The target was a SnoaL-like domain-containing protein from Actinomycetes.

Target sequence: MTTNETAVSTTSVTALYARQSHAIDNGDAAVWAGTFTPDGSFSSPTFGDPIVGTEALTRFAEGVYADLQAEGVRQRHWLNSVDVDTPASTARAYLMIVRVDAEGTPSLLRHVVITDDLAVTDTGELRVRARQVRRDP

Starting nanobody, numbered sequentially along the chain: QVQLQESGGGLVQPGGSLRLSCIASGRTFGINIMGWFRQVPGKERTFVSGIYLKIGLTYYVNSVKGRFTISRDRAKNTVYLQMNSLKPEDTAVYYCAAEDSTYFEDYWGQGTQVTVSS

This is the structural model for those sequences.
């Protein structure tokens, strides 16, 4: 059996974040929600109240993509500077969101810090259990 | 560039009711969650209630559960806070807030005074 210490690494977290970013950016909402545990959560930086569970997370990601399509723009989530605490099963990363408008012009919309509690499934797969987002002051 | 406009505040006796409204205008595309905070002079602004606009999930601070109800009218970019069984402790300036899902930007109204006193 894979332990958290074996499965929670910079390599595995970076791969998870790459799958996550491609999913949300390309309208694969169920794949994005599946990068969380079934009871996983995503917390609002302003309100603090989380979206919880696969169904709610899927609908959230669907809404994000639908808004982008209605505006005729694309986003690219860039997670970097991944700092993994293997014993605690946590990770911290910088998220840059790049917007590409209808004319193809990119711009940096926002930089935030994410802090994730992570879990390993019974089959050894890494998932986000709880995500918090903080804006820079 | 989102503007939030609150309305519905006022003076009411204990046990009474008020309904606050918040209308979002401007570039409201992408607003994900709206809600209410309140502030008593000399203290920090505190969370009251929130609603995720597209999925309808609602949240309340414990002190208002069962007395306050948040709701939305998606067509009008408007949220409401129905405040029943008002207590003197509910006296505060109530601020509407919004957060968009794309930019993680927060937006704030200018506030509306609610005063509960006999």
């Amino acid at each position: 059996m894979t332990t958290n210490e074996t499965a929670v690494s910079t390599t595995s977290v970076t791969a998870l974040y790459a799958r996550q970013s491609h999913a949300i950016d390309n309208g694969d909402a169920a794949v994005w929600a599946g990068t969380f545990t079934p009871d996983g959560s995503f917390s609002s930086p302003t309100f603090g109240d989380p979206i919880v569970g696969t169904e709610a997370l899927t609908r959230f990601a669907e809404g994000v993509y639908a808004d982008l399509q209605a505006e005729g723009v694309r986003q690219r989530h860039w997670l970097n500077s991944v700092d993994v605490d293997t014993p605690a099963s946590t990770a911290r990363a910088y998220l840059m969101i790049v917007r590409v408008d209808a004319e193809g012009t990119p711009s940096l919309l926002r930089h935030v810090v994410i802090t994730d509690d992570l879990a390993v499934t019974d089959t050894g797969e890494l998932r986000v259990r709880a995500r918090q987002v903080r804006r820079d002051p | 560039q989102v503007q939030l406009q609150e309305s519905g505040g006022g003076l009411v006796q204990p046990g009474g009711s008020l309904r606050l409204s918040c209308i979002a205008s401007g570039r409201t595309f992408g607003i994900n969650i709206m809600g209410w905070f309140r502030q008593v002079p000399g203290k920090e602004r505190t969370f009251v209630s929130g609603i995720y606009l597209k999925i309808g999930l609602t949240y309340y601070v414990n002190s208002v559960k069962g007395r306050f109800t948040i709701s939305r009218d998606r067509a009008k970019n408007t949220v409401y806070l129905q405040m029943n069984s008002l207590k003197p402790e509910d006296t505060a300036v109530y601020y509407c807030a919004a957060e968009d899902s794309t930019y993680f930007e927060d937006y704030w109204g200018q506030g509306t005074q609610v005063t509960v006193s006999s």

All structures and changes in binding described here came from computation, not from measurement.

## Mutant 1

Y103→N + F104→Y, in CDR3, was predicted to be advantageous, and this mutant became the current lead. N103 kept the old tyrosine's contact with target L109 and its backbone hydrogen bond to R110. Y104 stayed in the largely hydrophobic pocket of target F42, P45, I97, V112 and V133, but no longer packed against R110 or R135. Nearby, binder T102 gained contact with target L68 and hydrogen bonds to Q75 and R99. A better-seated loop may explain the gain, though neither mutation was tested alone.

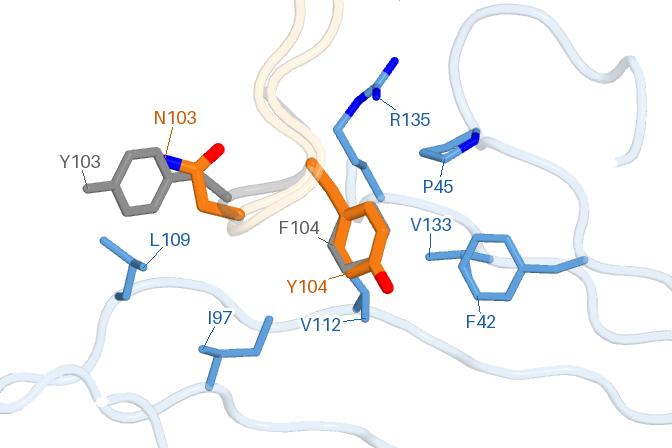
Y103→N + F104→Y near target F42, P45, I97 and L109, with old side chains in gray, new ones in orange and target residues in blue. Each close-up shows one of several predicted models, with close polar atoms joined by dashes; the discussion ignores those that don't recur across predictions.

## Mutant 2

D106→A was predicted to be advantageous and was carried forward. The CDR3 aspartate had formed a salt bridge with target R135, whereas alanine kept only the packing on T46. Binder F29 also gained contact with target L68 and R99. Since binder E99 already paired with R135, another carboxylate there may not have repaid the cost of shedding its water.

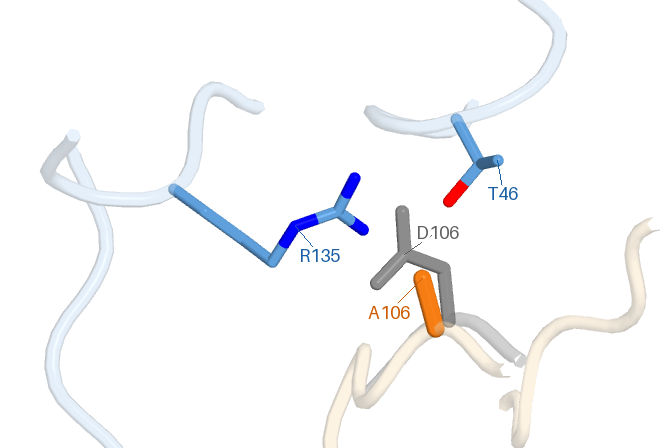
D106→A beside target T46 and R135.

## Mutant 3

F29→S + N103→T + Y104→F + A106→E was predicted to be severely damaging. In CDR1, F29 had rested against target D67, L68, E71 and R99, while serine offered only a hydrogen bond to E71. T103 and F104 largely preserved their contacts and E106 restored a salt bridge to target R135, but binder T102 lost its hold on L68 and Q75. The missing ring at 29 was a plausible cause, though not an isolated one.

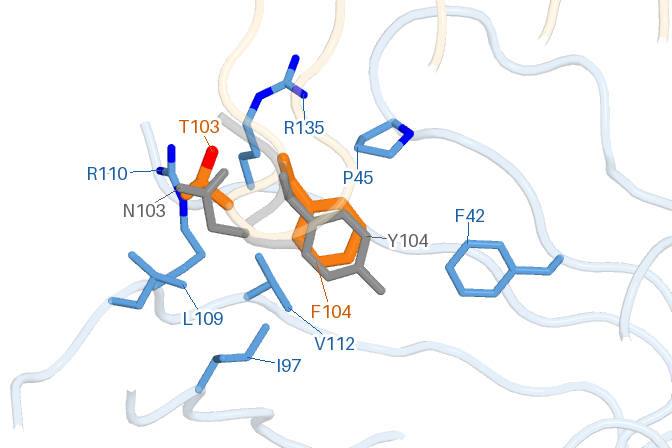
Y104→F + N103→T among target F42, P45, I97, L109 and R110.

## Mutant 4

The CDR2 mutation Y52→D was predicted to be damaging. Tyrosine had packed against target I51 and F60, and aspartate made no lasting contact. A short, charged side chain probably left this hydrophobic patch uncovered.

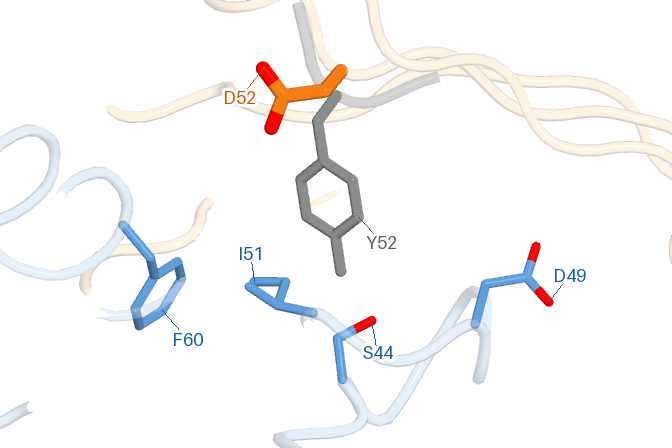
Y52→D near target S44, D49, I51 and F60.

## Mutant 5

For G35→A, in CDR1, the predicted effect was damaging. Glycine had only grazed target F47, and alanine pressed against it. Binder Y52 gained contacts, but framework F37 lost target F47, the binder's own F47 lost D49, and Y59 lost its packing on P50. The space left by glycine seemed to let the target's ring settle in.

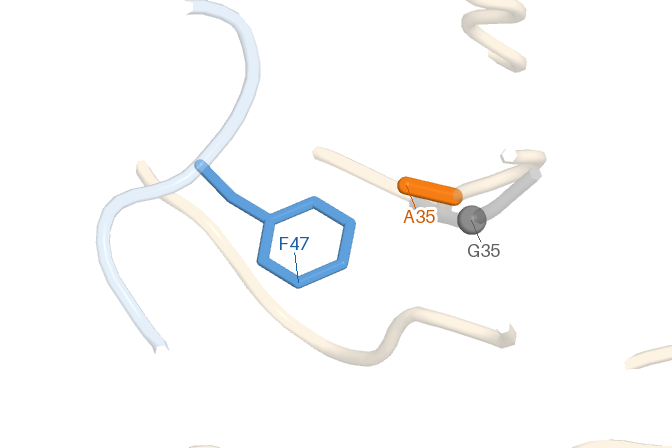
G35→A next to target F47.

## Mutant 6

K54→Y + E105→D was predicted to be damaging. In CDR2, K54 had formed a salt bridge with target D67 and a hydrogen bond to the G63 backbone. Tyrosine lay along G63, V64 and D67 and hydrogen-bonded to D67, but could not complement its charge. D105 retained the salt bridge to target R110, making position 54 the likelier source of the loss.

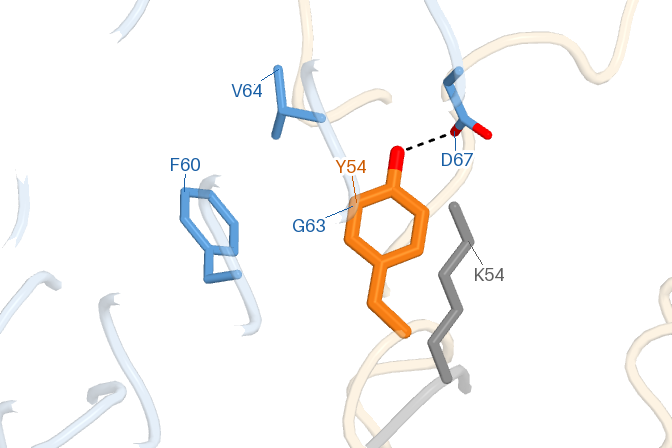
K54→Y beside target G63, V64 and D67.

## Mutant 7

The pair F29→L + K54→Y gave a damaging prediction. Leucine touched target A70 and E71, giving up the phenylalanine's contacts with D67, L68 and R99. Y54 again traded the D67 salt bridge for packing and a hydrogen bond. Either the smaller side chain at 29 or the lost charge could have been responsible.

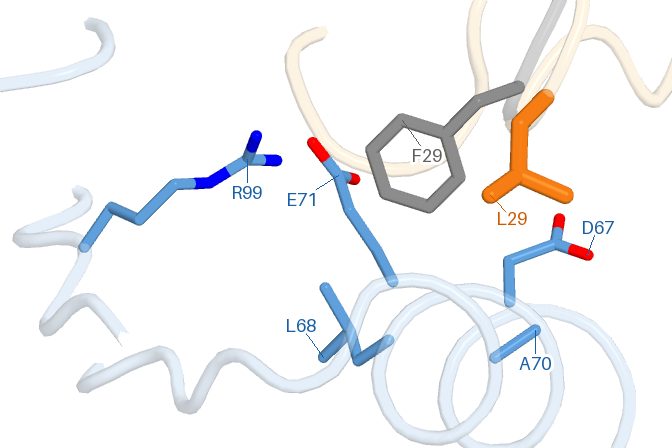
F29→L near target D67, L68, A70, E71 and R99.

## Mutant 8

R27→N + M34→F + L57→Y + Y104→K was predicted to be highly damaging. The mutant could not be placed reliably on the target, so its contacts were unknown. Previously, R27 had paired with target E71, while M34 and L57 had only brushed the surface. Putting a charged lysine into Y104's hydrophobic pocket was a likely liability, although the other mutations may have contributed.

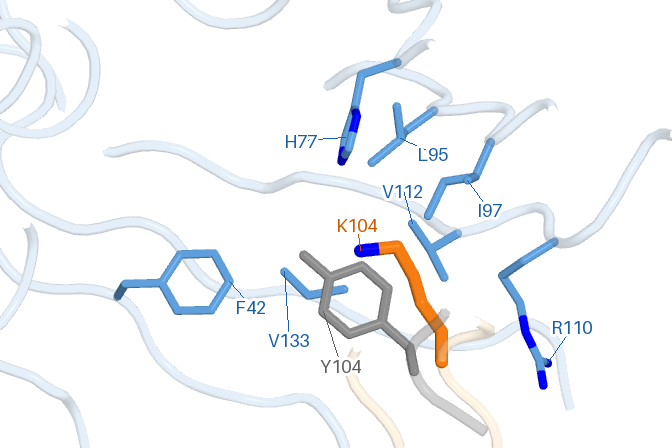
Y104→K, laid onto the earlier design's pose, among target F42, I97, V112 and V133.

## Mutant 9

R27→H + Y52→W + G56→D + E105→Q was predicted to be advantageous, and the mutant took over as the current lead. W52 kept the packing on target I51 and F60, reached S44 and hydrogen-bonded to the D49 backbone. H27 and Q105 replaced salt bridges with hydrogen bonds to the same target residues, E71 and R110. D56, like the glycine, made no persistent contact. The larger ring at 52 may have covered its patch better, but the gain could not be assigned to one mutation.

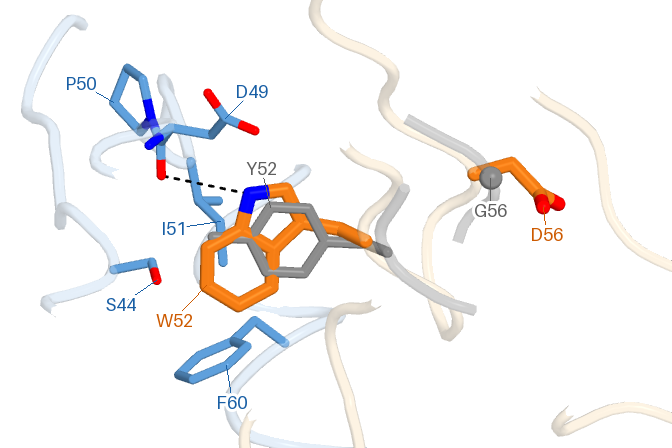
Y52→W + G56→D near target S44, D49, I51 and F60.

## Mutant 10

In CDR2, G50→L + Y59→T was predicted to be strongly damaging. Leucine packed against target F47 and D49, which glycine had scarcely reached. Y59 had lain across target D49 and P50 and hydrogen-bonded to the P50 backbone, whereas threonine touched only D49. Crowding at 50, shorter reach at 59, or both could explain the result.

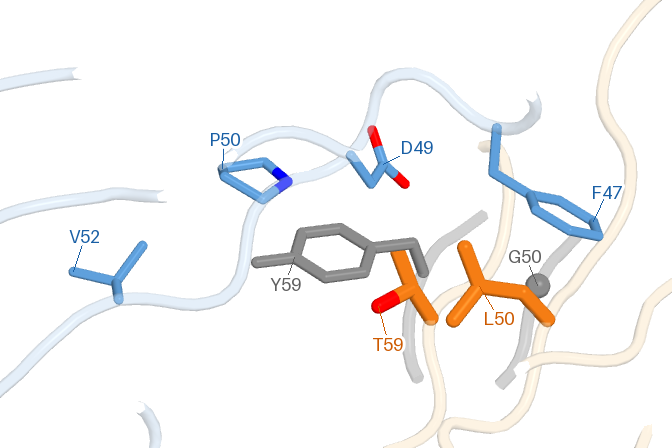
G50→L + Y59→T beside target F47, D49 and P50.

## Mutant 11

The combination F29→Y + A97→W + E99→T + T102→N was predicted to be severely damaging, and no dependable binding position emerged. In the current lead, F29 touched target D67 and E71, A97 sat against F47, E99 bonded to S44, T46 and R135, and T102 engaged L68, Q75 and R99. Added bulk at 97 and lost charge at 99 were both plausible causes.

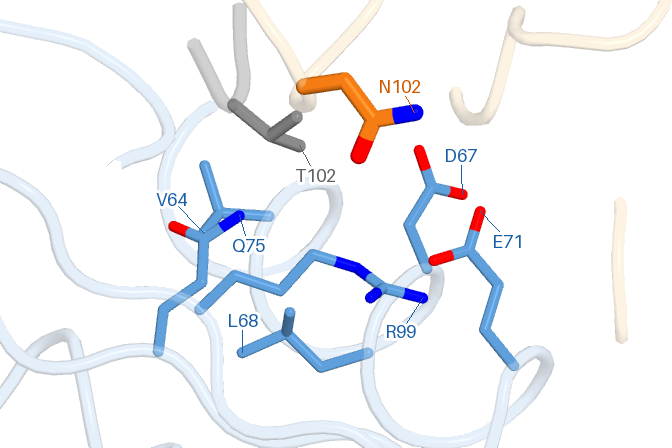
T102→N near target L68, Q75 and R99.

## Mutant 12

I55→T + E99→D was predicted to be very damaging. In CDR2, T55 kept contact with target R59 but exchanged I51 for A56. D99 retained the glutamate's hydrogen bonds and salt bridge, while binder T102 lost target L68 and R99, and Y59 lost its packing on P50. The modest changes at the mutated sites did not explain so large an effect.

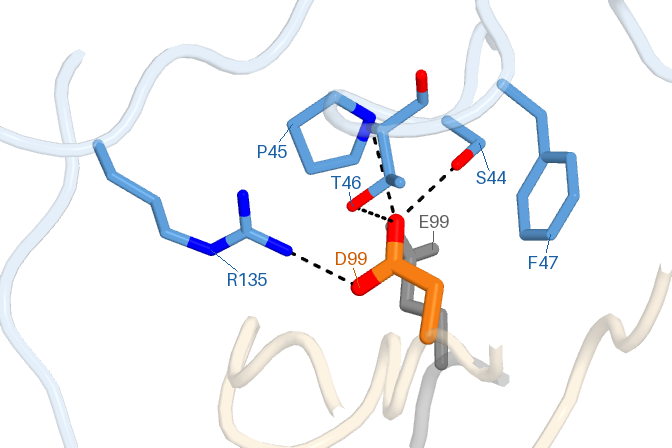
E99→D beside target S44, P45, T46, F47 and R135.

## Mutant 13

On its own, E99→D was predicted to be highly damaging, so the previous result did not require I55→T. Aspartate still hydrogen-bonded to target S44 and T46 and paired with R135. Elsewhere, binder H27 lost target E71, S101 lost F60 and Y59 lost its packing on P50, despite new contacts from F29 and I33. Reaching the same partners with a side chain one carbon shorter may have pulled the nanobody out of position.

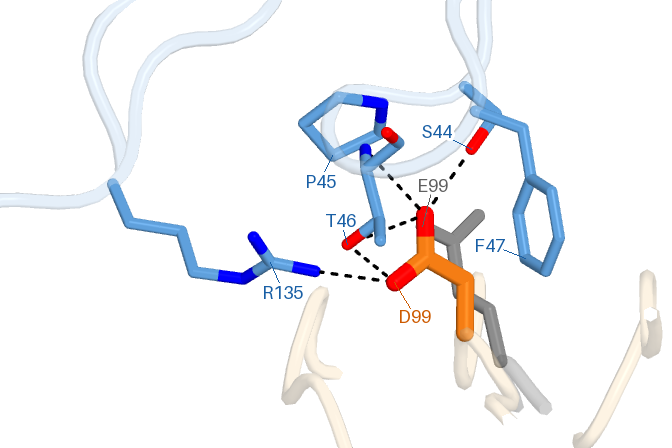
E99→D alone, with target S44, P45, T46, F47 and R135.

## Mutant 14

A97→W, in CDR3, had a severely damaging predicted effect. Alanine had fitted against target F47, and with tryptophan there was no reliable model of the complex. The large ring probably took up the room that F47 needed, which could also account for mutant 11.

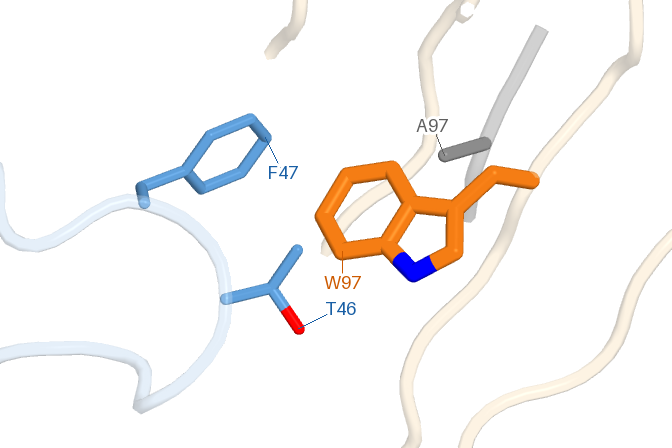
A97→W next to target T46 and F47.

## Mutant 15

G50→P + Y104→F was predicted to be damaging. Proline pushed against target F47 and D49, where glycine had made only glancing contact, and the binder's framework F47 lost touch with target F47. F104 kept the pocket contacts and the backbone hydrogen bond to target R135, though not the packing on it. Crowding at 50 seemed the likelier cause, but the missing hydroxyl could not be ruled out.

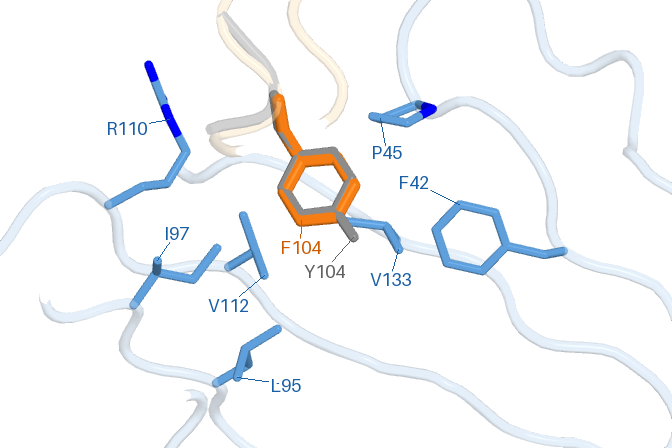
Y104→F among target F42, P45, I97, V112 and V133.

## Mutant 16

Y59→N was predicted to be strongly damaging. Asparagine hydrogen-bonded to target D49 but lost both the packing and the backbone hydrogen bond at P50. Binder H27, S101 and T102 also lost contacts. As in mutant 10, a short polar side chain apparently could not replace an aromatic ring lying against proline.

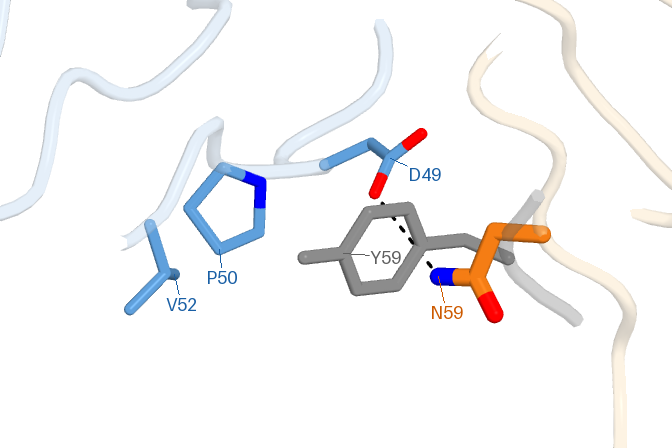
Y59→N beside target D49, P50 and V52.

## Mutant 17

The prediction for G35→V was severely damaging. Valine packed against target F47, which glycine had hardly touched, and the binder's framework F47 lost contact with both that residue and D49. Together with the milder loss for alanine, this suggested that side-chain bulk here obstructed the target's ring.

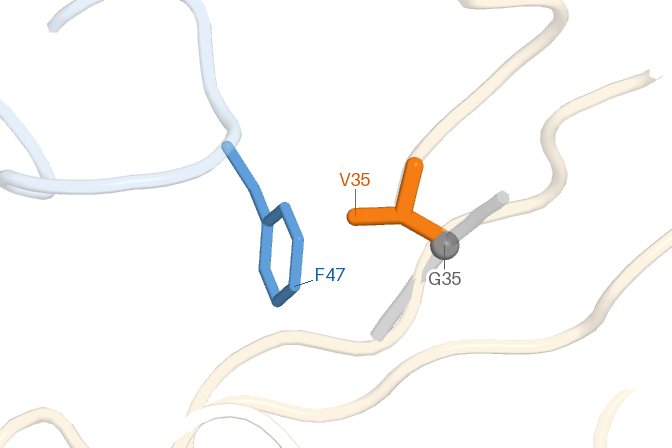
G35→V next to target F47.

## The design and its target

The best design overall was mutant 9, which carried R27→H + Y52→W + G56→D + Y103→N + F104→Y + E105→Q + D106→A. It was predicted to bind far better than the starting nanobody, with a confidently modelled interface.

Final sequence: QVQLQESGGGLVQPGGSLRLSCIASGHTFGINIMGWFRQVPGKERTFVSGIWLKIDLTYYVNSVKGRFTISRDRAKNTVYLQMNSLKPEDTAVYYCAAEDSTNYQAYWGQGTQVTVSS

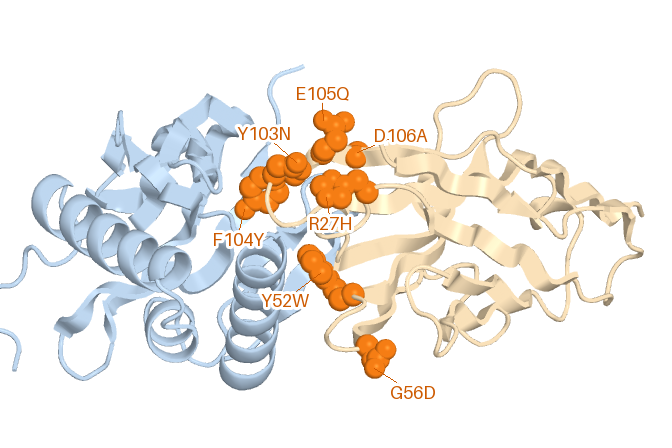
The whole final complex, with the target in pale blue, the binder in pale orange and the side chains that differ from the start as orange spheres.

The predictions favored a binder that left room for target F47, with small residues at G35, A97 and probably G50, surrounded by I33, F37 and the binder's own F47. They favored aromatic side chains on the hydrophobic surfaces: Y59 against target P50, W52 over I51 and F60 and, on evidence from combined mutations only, Y104 in the F42 pocket and F29 by D67 and E71.

Among the charges, full-length glutamate at binder 99 was strongly preferred over aspartate for target S44, T46 and R135, and lysine at 54 appeared to suit target D67. Neutral residues sufficed at 27 and 105, and alanine was preferred over aspartate at 106. The changes to avoid, by these predictions, were added bulk around target F47, a shorter acid at 99, and small polar or charged residues in place of the rings at 52 and 59, and probably at 29 and 104.